The binder covers a patch of β-strands and neighbouring loops on an RNA-binding protein from Kocuria, where leucines and valines lie among charged side chains. The target sequence may represent just one domain of the protein.

Target: MDQGVRSAEFGPPGPLRNRLVLLILRGQKTATSSLVSDYDVEGEPLPEPGELELLLNSNDRGVAVLETIAVTIVPLSDIPWSHVVAEGEGHTSLTDWRRDHEEYWAAHSPAGQLDDSTPVVMQEFRVVERLVAD

Starting binder, a nanobody (VHH): EVQLVESGGGLVQPGGSLTLSCAASGSSISNYRMAWYRQAPGKKRELVAGISTSGDTDYMDSVKGRFTISRDNAKNSVYLQMNSLRAEDTAVYYCTAIDLSRSRVFLRQYWGQGTLVTVSS

Computed backbone of the complex, before any changes:
């Protein structure tokens, strides 16, 4: 049984994706957050531990293979500081983290108003292969 | 494309050992990431061990220190040495491969047919 490895796209192509990809390749970013509702809308299964994903750069070319380590769903109000640290994006407080993520999700997610009970997927991962894109 | 054939599964008592082999054909595995997954009845598949193209290894926590993955690119083969086996290690074990020599737009993960390991007293 052969199956495609799904793509990991961090933000839209451009400066944001470039920064997030760099943080991942450096080993600084080892976690990410997504809305459960986004998986439902797209008809995609949640990620599972052991699953591999192809990390795409802003030219939509694979630059790494990622392995999912853990998947936990929590209410938006329950995001622990340890997860924010693992995301490695430089936030200095849960308030700053939440503001940035709510702004991002408002711009890019079809979900309605976010609140404290909104289910968030916390996904921990690691780089298992680095690829030469060109 | 690569074809993978596992062997070495069987019935073993708790505390015993088995060596699984995965013979690859159709392509050299030198540019493939190789791995072993397992699936017990009614459970989801889980990644047991992986080995990069450069030989770096990784393991799930419950098997670390007991299992060893290795590759022999000259023989186009991958192995899983399983020591100190426990009942919870009972599963069908699958060899997998990801071809890293191809275009980076899409990757395909290849799977063997599996070999059954039963740990029972």
């Amino acid at each position: 049984m052969d199956q495609g490895v799904r793509s990991a796209e961090f933000g839209p192509p451009g400066p944001l994706r470039n920064r997030l990809v760099l943080l991942i390749l450096r080993g600084q970013k080892t976690a990410t957050s997504s809305l459960v509702s986004d998986y439902d809308v797209e008809g995609e299964p949640l990620p599972e531990p052991g699953e591999l994903e192809l990390l795409l750069n802003s030219n939509d070319r694979g630059v790494a293979v990622l392995e999912t380590i853990a998947v936990t769903i929590v209410p938006l109000s329950d995001i622990p500081w340890s997860h924010v640290v693992a995301e490695g994006e430089g936030h200095t407080s849960l308030t700053d983290w939440r503001r940035d993520h709510e702004e991002y999700w408002a711009a890019h997610s079809p979900a309605g108003q976010l609140d404290d009970s909104t289910p968030v997927v916390m996904q921990e991962f690691r780089v298992v292969e680095r690829l030469v894109a060109d | 494309e690569v074809q993978l054939v596992e062997s070495g599964g069987g019935l073993v008592q708790p505390g015993g050992s088995l060596t699984l082999s995965c013979a690859a054909s159709g392509s050299s595995i030198s540019n493939y990431r190789m791995a072993w997954y397992r699936q017990a009845p009614g459970k989801k598949r889980e990644l047991v061990a992986g080995i990069s193209t450069s030989g770096d290894t990784d393991y799930m926590d419950s098997v670390k220190g007991r299992f060893t993955i290795s590759r022999d690119n000259a023989k186009n083969s991958v192995y899983l040495q399983m020591n100190s086996l426990r009942a919870e290690d009972t599963a069908v074990y699958y060899c997998t491969a990801i071809d890293l020599s191809r275009s980076r737009v899409f990757l395909r993960q290849y799977w063997g047919q599996g070999t059954l390991v039963t740990v029972s007293s």

Numbering runs sequentially along each chain rather than following an antibody scheme. All structures and changes in binding described here are predictions, with no measurement behind them.

The nanobody meets the target through its framework and its three variable loops, CDR1, CDR2 and CDR3. Each variant makes replacements in the current lead, the best binder design so far, and is compared with it.

## Variant 1: position 58

Problem: What happens on changing Asp58 to Thr in CDR2?

Solution: The variant is predicted to bind better and becomes the current lead. Asp58 forms a salt bridge with target Arg126 but also sits near the negative target Glu67. Neutral threonine still touches Arg126, and binder Arg33 gains a salt bridge to target Glu129. Relief from repulsion may outweigh the lost charge pair.

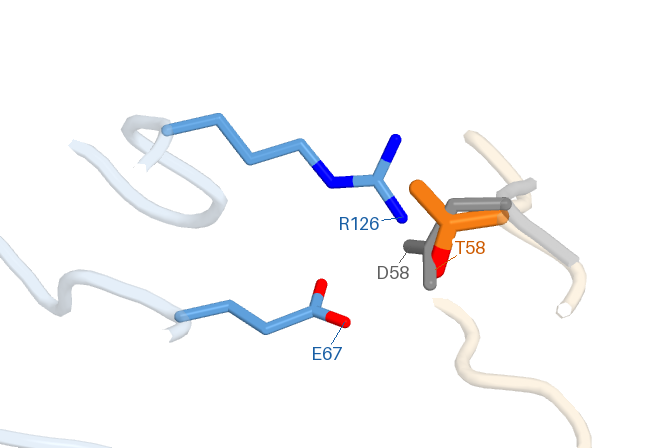
Asp58 (gray) to Thr (orange), with target Glu67 and Arg126 in blue. These views use one predicted model apiece and draw its polar contacts as dashes; the discussion ignores those that don't recur across predictions.

## Variant 2: positions 52 and 106

Problem: How does Ser52 to Asn in CDR2 fare alongside Phe106 to Leu in CDR3?

Solution: This is expected to be a much weaker binder. In the lead, Ser52 only grazes target Val128 and Glu129, and Phe106 grazes target Leu54. The variant cannot be placed reliably on the target, so contacts offer no explanation, and neither replacement can be singled out.

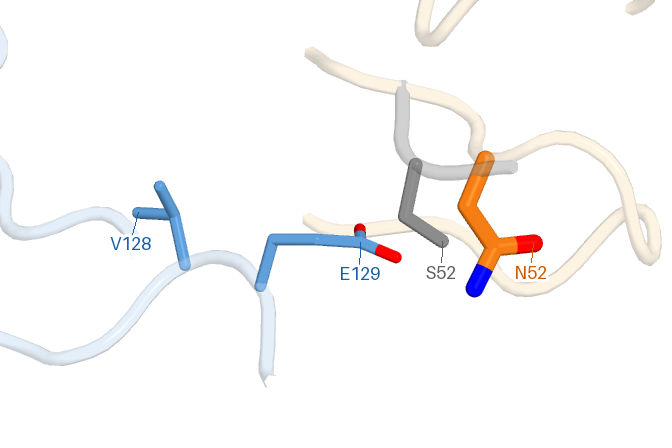
Ser52 to Asn, with target Val128 and Glu129.

## Variant 3: position 33

Problem: What follows from changing Arg33 to Tyr in CDR1?

Solution: Predicted binding improves greatly, and Tyr33 is carried forward. Arginine lies against target Val128 and Glu129, with a hydrogen bond to the former's backbone and a salt bridge to the latter. Tyrosine gives up those bonds and rests against target Leu52 and Val128, suggesting that this hydrophobic spot suits a ring better than a charge. Binder Thr53 and Arg104 also gain packing against target Glu129 and Arg61, respectively.

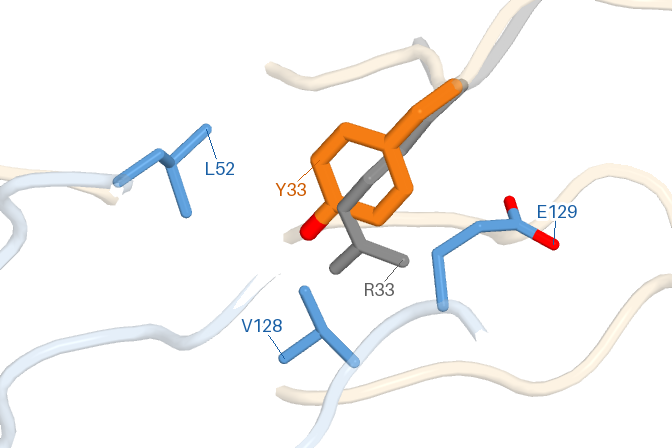
Arg33 to Tyr, with target Leu52, Val128 and Glu129.

## Variant 4: position 98

Problem: Does Ile98 to Met in CDR3 help or hurt?

Solution: The variant is predicted to bind worse. Methionine keeps isoleucine's contacts with target Val5 and Leu52 and also reaches target Val65. The contacts do not explain the decline, though holding a more flexible side chain still may carry a cost.

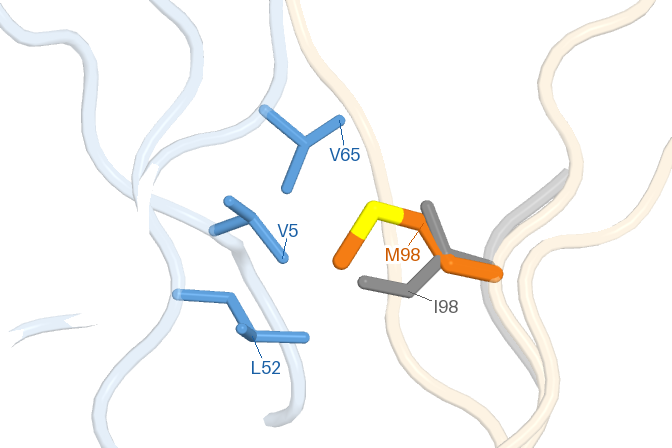
Ile98 to Met, with target Val5, Leu52 and Val65.

## Variant 5: positions 98 and 104

Problem: What comes of pairing Ile98 to Trp with Arg104 to Tyr in CDR3?

Solution: A far weaker binder is expected, and it sits differently on the target. Residue 98 leaves target Val5 and Leu52 for Pro12, Pro15 and Leu16. Residue 104 leaves target Arg61, Gly62 and Leu131 for hydrogen bonds with target Arg19 and Asp100. The original site may not accommodate one or both rings.

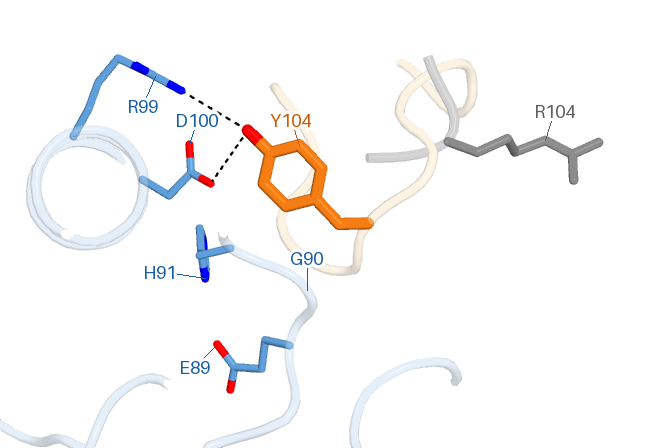
Arg104 to Tyr, with the old binder laid onto the new pose near target Glu89, His91, Arg99 and Asp100.

## Variant 6: position 100

Problem: How does the design respond to Leu100 to Arg in CDR3?

Solution: It is predicted to bind much worse. Leu100 nestles against target Glu129 and Leu131, whereas the arginine variant yields no dependable model of the complex. A nearby glutamate might seem to invite a positive charge, but leucine's nonpolar fit probably matters more.

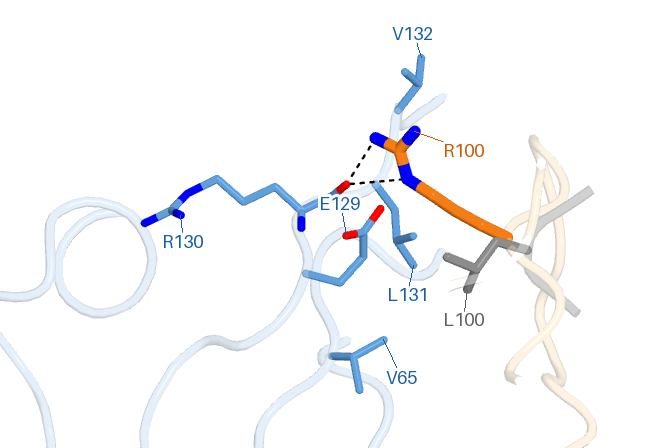
Leu100 to Arg, with target Val65, Glu129 and Leu131.

## Variant 7: position 104

Problem: What does Arg104 to Gln do?

Solution: It is expected to make a weaker binder. Glutamine keeps the backbone-to-backbone hydrogen bond with target Gly62 and adds a bond to the backbone of target Val132, while binder Val105 settles against target Arg61. These gains apparently fail to replace arginine's packing against target Arg61 and Leu131.

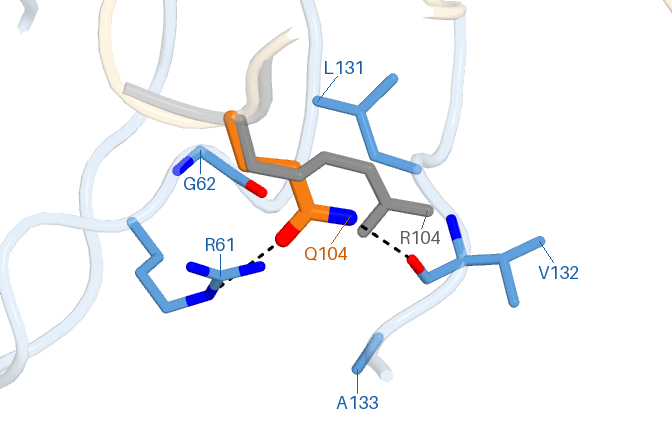
Arg104 to Gln, with target Arg61, Gly62, Leu131 and Val132.

## Variant 8: position 104

Problem: And what of Arg104 to Val?

Solution: Predicted binding is far worse. Valine retains the backbone bond to target Gly62 and contact with target Arg61, but no longer reaches target Leu131. A short, branched side chain seems a poor substitute for one that spans both.

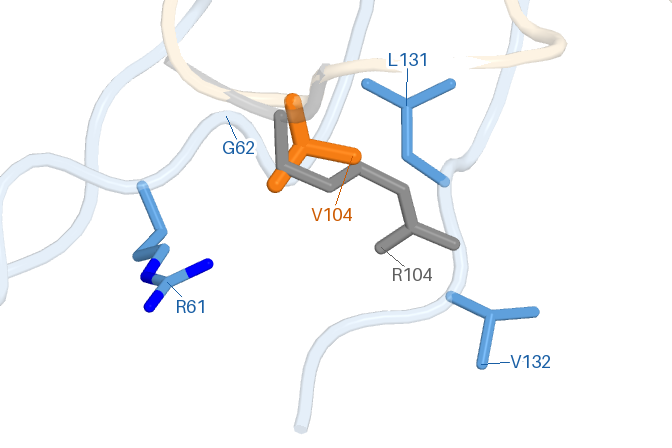
Arg104 to Val, with target Arg61, Gly62 and Leu131.

## Variant 9: positions 104 and 108

Problem: What if Arg104 to Gln comes with Arg108 to Tyr, also in CDR3?

Solution: Predicted binding is about unchanged, so the current lead stays. Gln104 again loses target Leu131, while bonding to target Arg61, Gly62 and Val132. Where Arg108 only brushes target Gln3 and Gly4, tyrosine lies against both and bonds to the backbone of target Asp2. Binder Trp111 adds hydrogen bonds nearby. Since Gln104 alone is unfavorable, Tyr108 probably compensates.

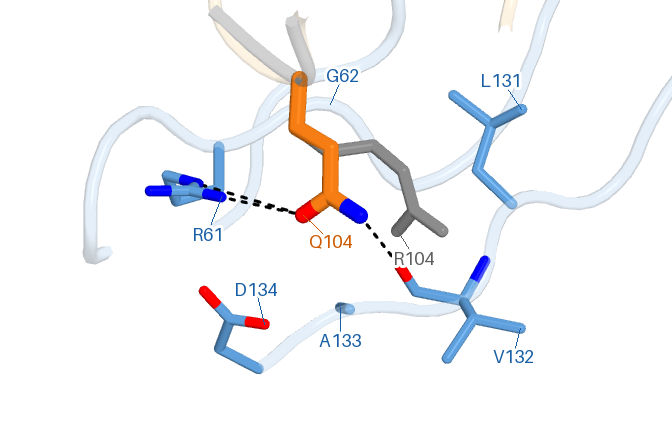
Arg104 to Gln, with target Arg61, Gly62 and Leu131 through Asp134.

## Variant 10: positions 98 and 105

Problem: What comes of pairing Ile98 to Val with Val105 to Arg in CDR3?

Solution: The pair is expected to give a stronger binder, which becomes the current lead. The smaller Val98 draws back from target Val5 and Leu52, while Arg105 makes close contact with target Asp60, which Val105 hardly reaches. Opposite charges may help, although no salt bridge appears and neither replacement can be credited alone.

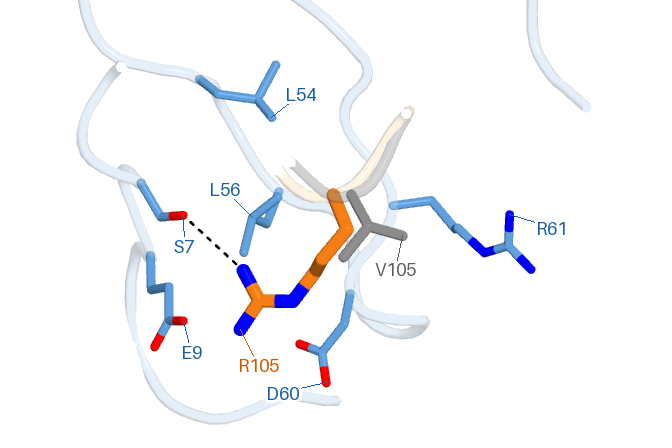
Val105 to Arg, with target Leu54, Asp60 and Arg61.

## Variant 11: positions 58 and 105

Problem: How do Thr58 to Lys and Arg105 to Gly fare together?

Solution: The variant is predicted to bind about as well and is not kept. Lysine touches target Arg126 as threonine does. Glycine gives up most contact with target Asp60, and binder Arg104 loses target Leu131. Either both replacements are tolerated or their effects cancel.

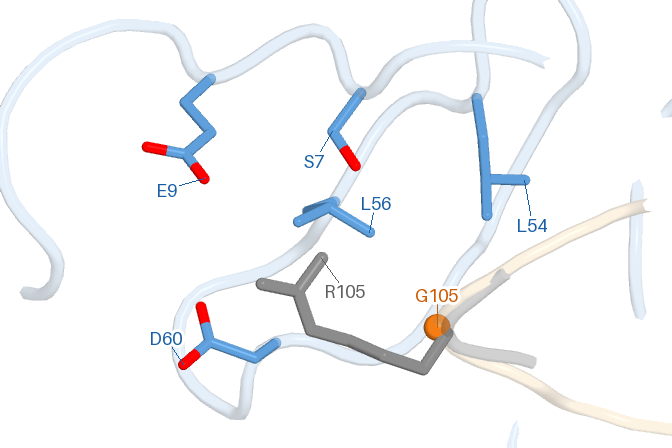
Arg105 to Gly, with target Ser7, Leu54 and Asp60.

## Variant 12: positions 98 and 104

Problem: What is the effect of Val98 to Ala plus Arg104 to Tyr?

Solution: A much weaker binder is expected. In the lead, Val98 lightly touches target Val5 and Leu52, and Arg104 engages target Arg61, Gly62, Leu131 and Val132. The variant has no trustworthy placement for comparison. Tyr104, shared with variant 5, is a suspect, but position 98 changes both times.

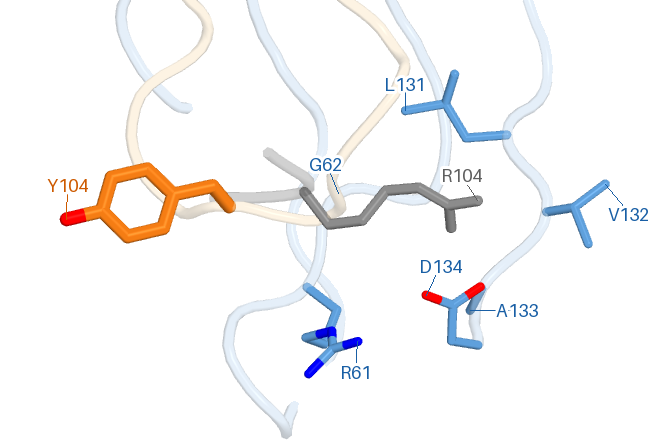
Arg104 to Tyr, with target Arg61, Gly62, Leu131 and Val132.

## Variant 13: position 105

Problem: Does Arg105 to Tyr alter the outcome?

Solution: Predicted binding stays roughly level, and the lead is retained. Tyrosine keeps the contact with target Asp60 and adds target Arg61. Elsewhere, gains include a salt bridge from binder Arg108 to target Asp2. Extra contacts need not bring a predicted advantage.

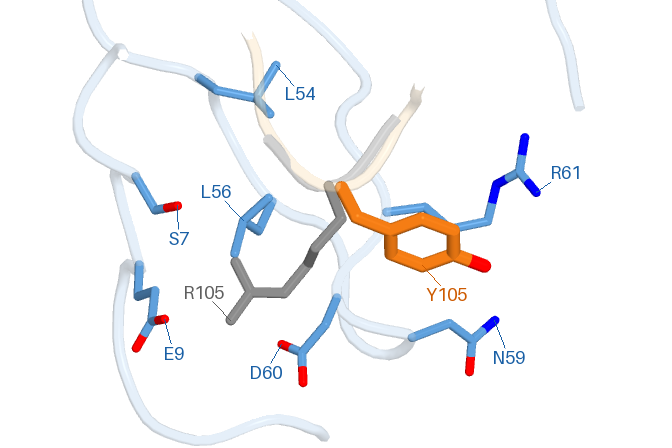
Arg105 to Tyr, with target Leu54, Asp60 and Arg61.

## Variant 14: position 105

Problem: How does Arg105 to Lys compare?

Solution: It is expected to bind similarly, so Arg105 stays. Lysine keeps the positive charge but only skims target Asp60 and its surroundings. Close contact with that aspartate therefore seems dispensable.

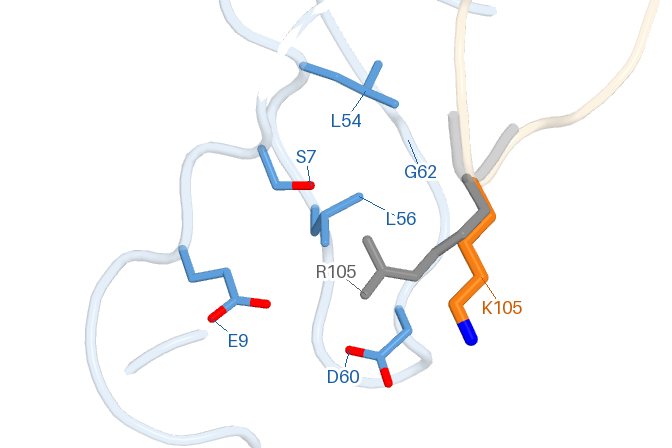
Arg105 to Lys, with target Leu54, Leu56, Asp60 and Gly62.

## Variant 15: position 52

Problem: What happens on changing Ser52 to Thr in CDR2?

Solution: The variant is predicted to bind far worse. Threonine presses against target Glu129, which serine scarcely meets, but binder Leu47, Thr53 and Thr58 lose their packing against target Gly50, Glu129 and Arg126, respectively. The added methyl group may wedge this side of the interface apart.

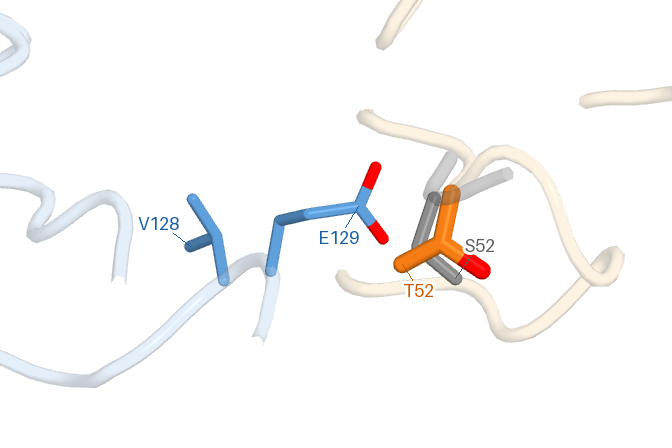
Ser52 to Thr, with target Val128 and Glu129.

## Variant 16: position 109

Problem: What follows from changing Gln109 to Tyr in CDR3?

Solution: This is expected to be a far weaker binder. Tyrosine turns glancing contacts with target Gln3, Val5 and Leu52 into close ones and bonds to that leucine's backbone. Despite other gains nearby, binder Leu107 loses its backbone hydrogen bond with target Val5, and binder Arg104 loses target Leu131 and Val132. The ring plausibly pushes CDR3 out of position.

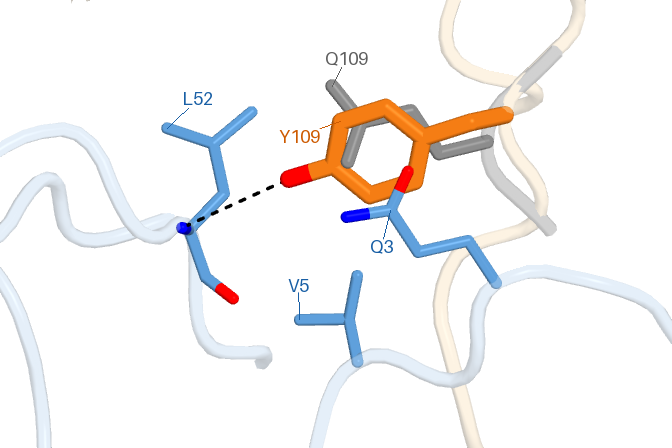
Gln109 to Tyr, with target Gln3, Val5 and Leu52.

## What the target wants

The best design is variant 10, which carries Arg33 to Tyr, Asp58 to Thr, Ile98 to Val and Val105 to Arg. It is predicted to bind far better than the start, with a confidently modelled interface.

Final binder: EVQLVESGGGLVQPGGSLTLSCAASGSSISNYYMAWYRQAPGKKRELVAGISTSGDTTYMDSVKGRFTISRDNAKNSVYLQMNSLRAEDTAVYYCTAVDLSRSRRFLRQYWGQGTLVTVSS

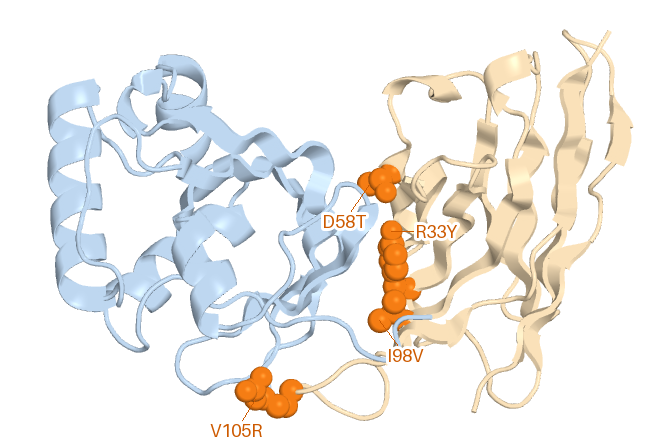
The final complex, with the target pale blue, the binder pale orange and side chains that differ from the start as orange spheres.

The predictions favor hydrophobic contact along the target's strands: an aromatic Tyr33 against target Leu52 and Val128, Leu100 beside target Leu131, and Leu107 against target Val5 and Leu54. They also favor a long arginine at 104, reaching target Arg61 and Leu131, and intact backbone bonds from binder positions 104 and 107 to target Gly62 and Val5. Near target Glu67, position 58 does better with threonine than with negatively charged aspartate. The binder's framework adds contacts through Tyr37, Lys44, Leu47 and Trp111, none of which is varied here.

Binder position 105 appears permissive, accepting arginine, lysine or tyrosine. Position 98 does best with isoleucine or valine among the combinations tried, and position 52 with a small serine. The predictions argue against arginine at 100, a lone change to glutamine or valine at 104, and extra bulk at 52 or 109, where a new local contact can cost established ones elsewhere.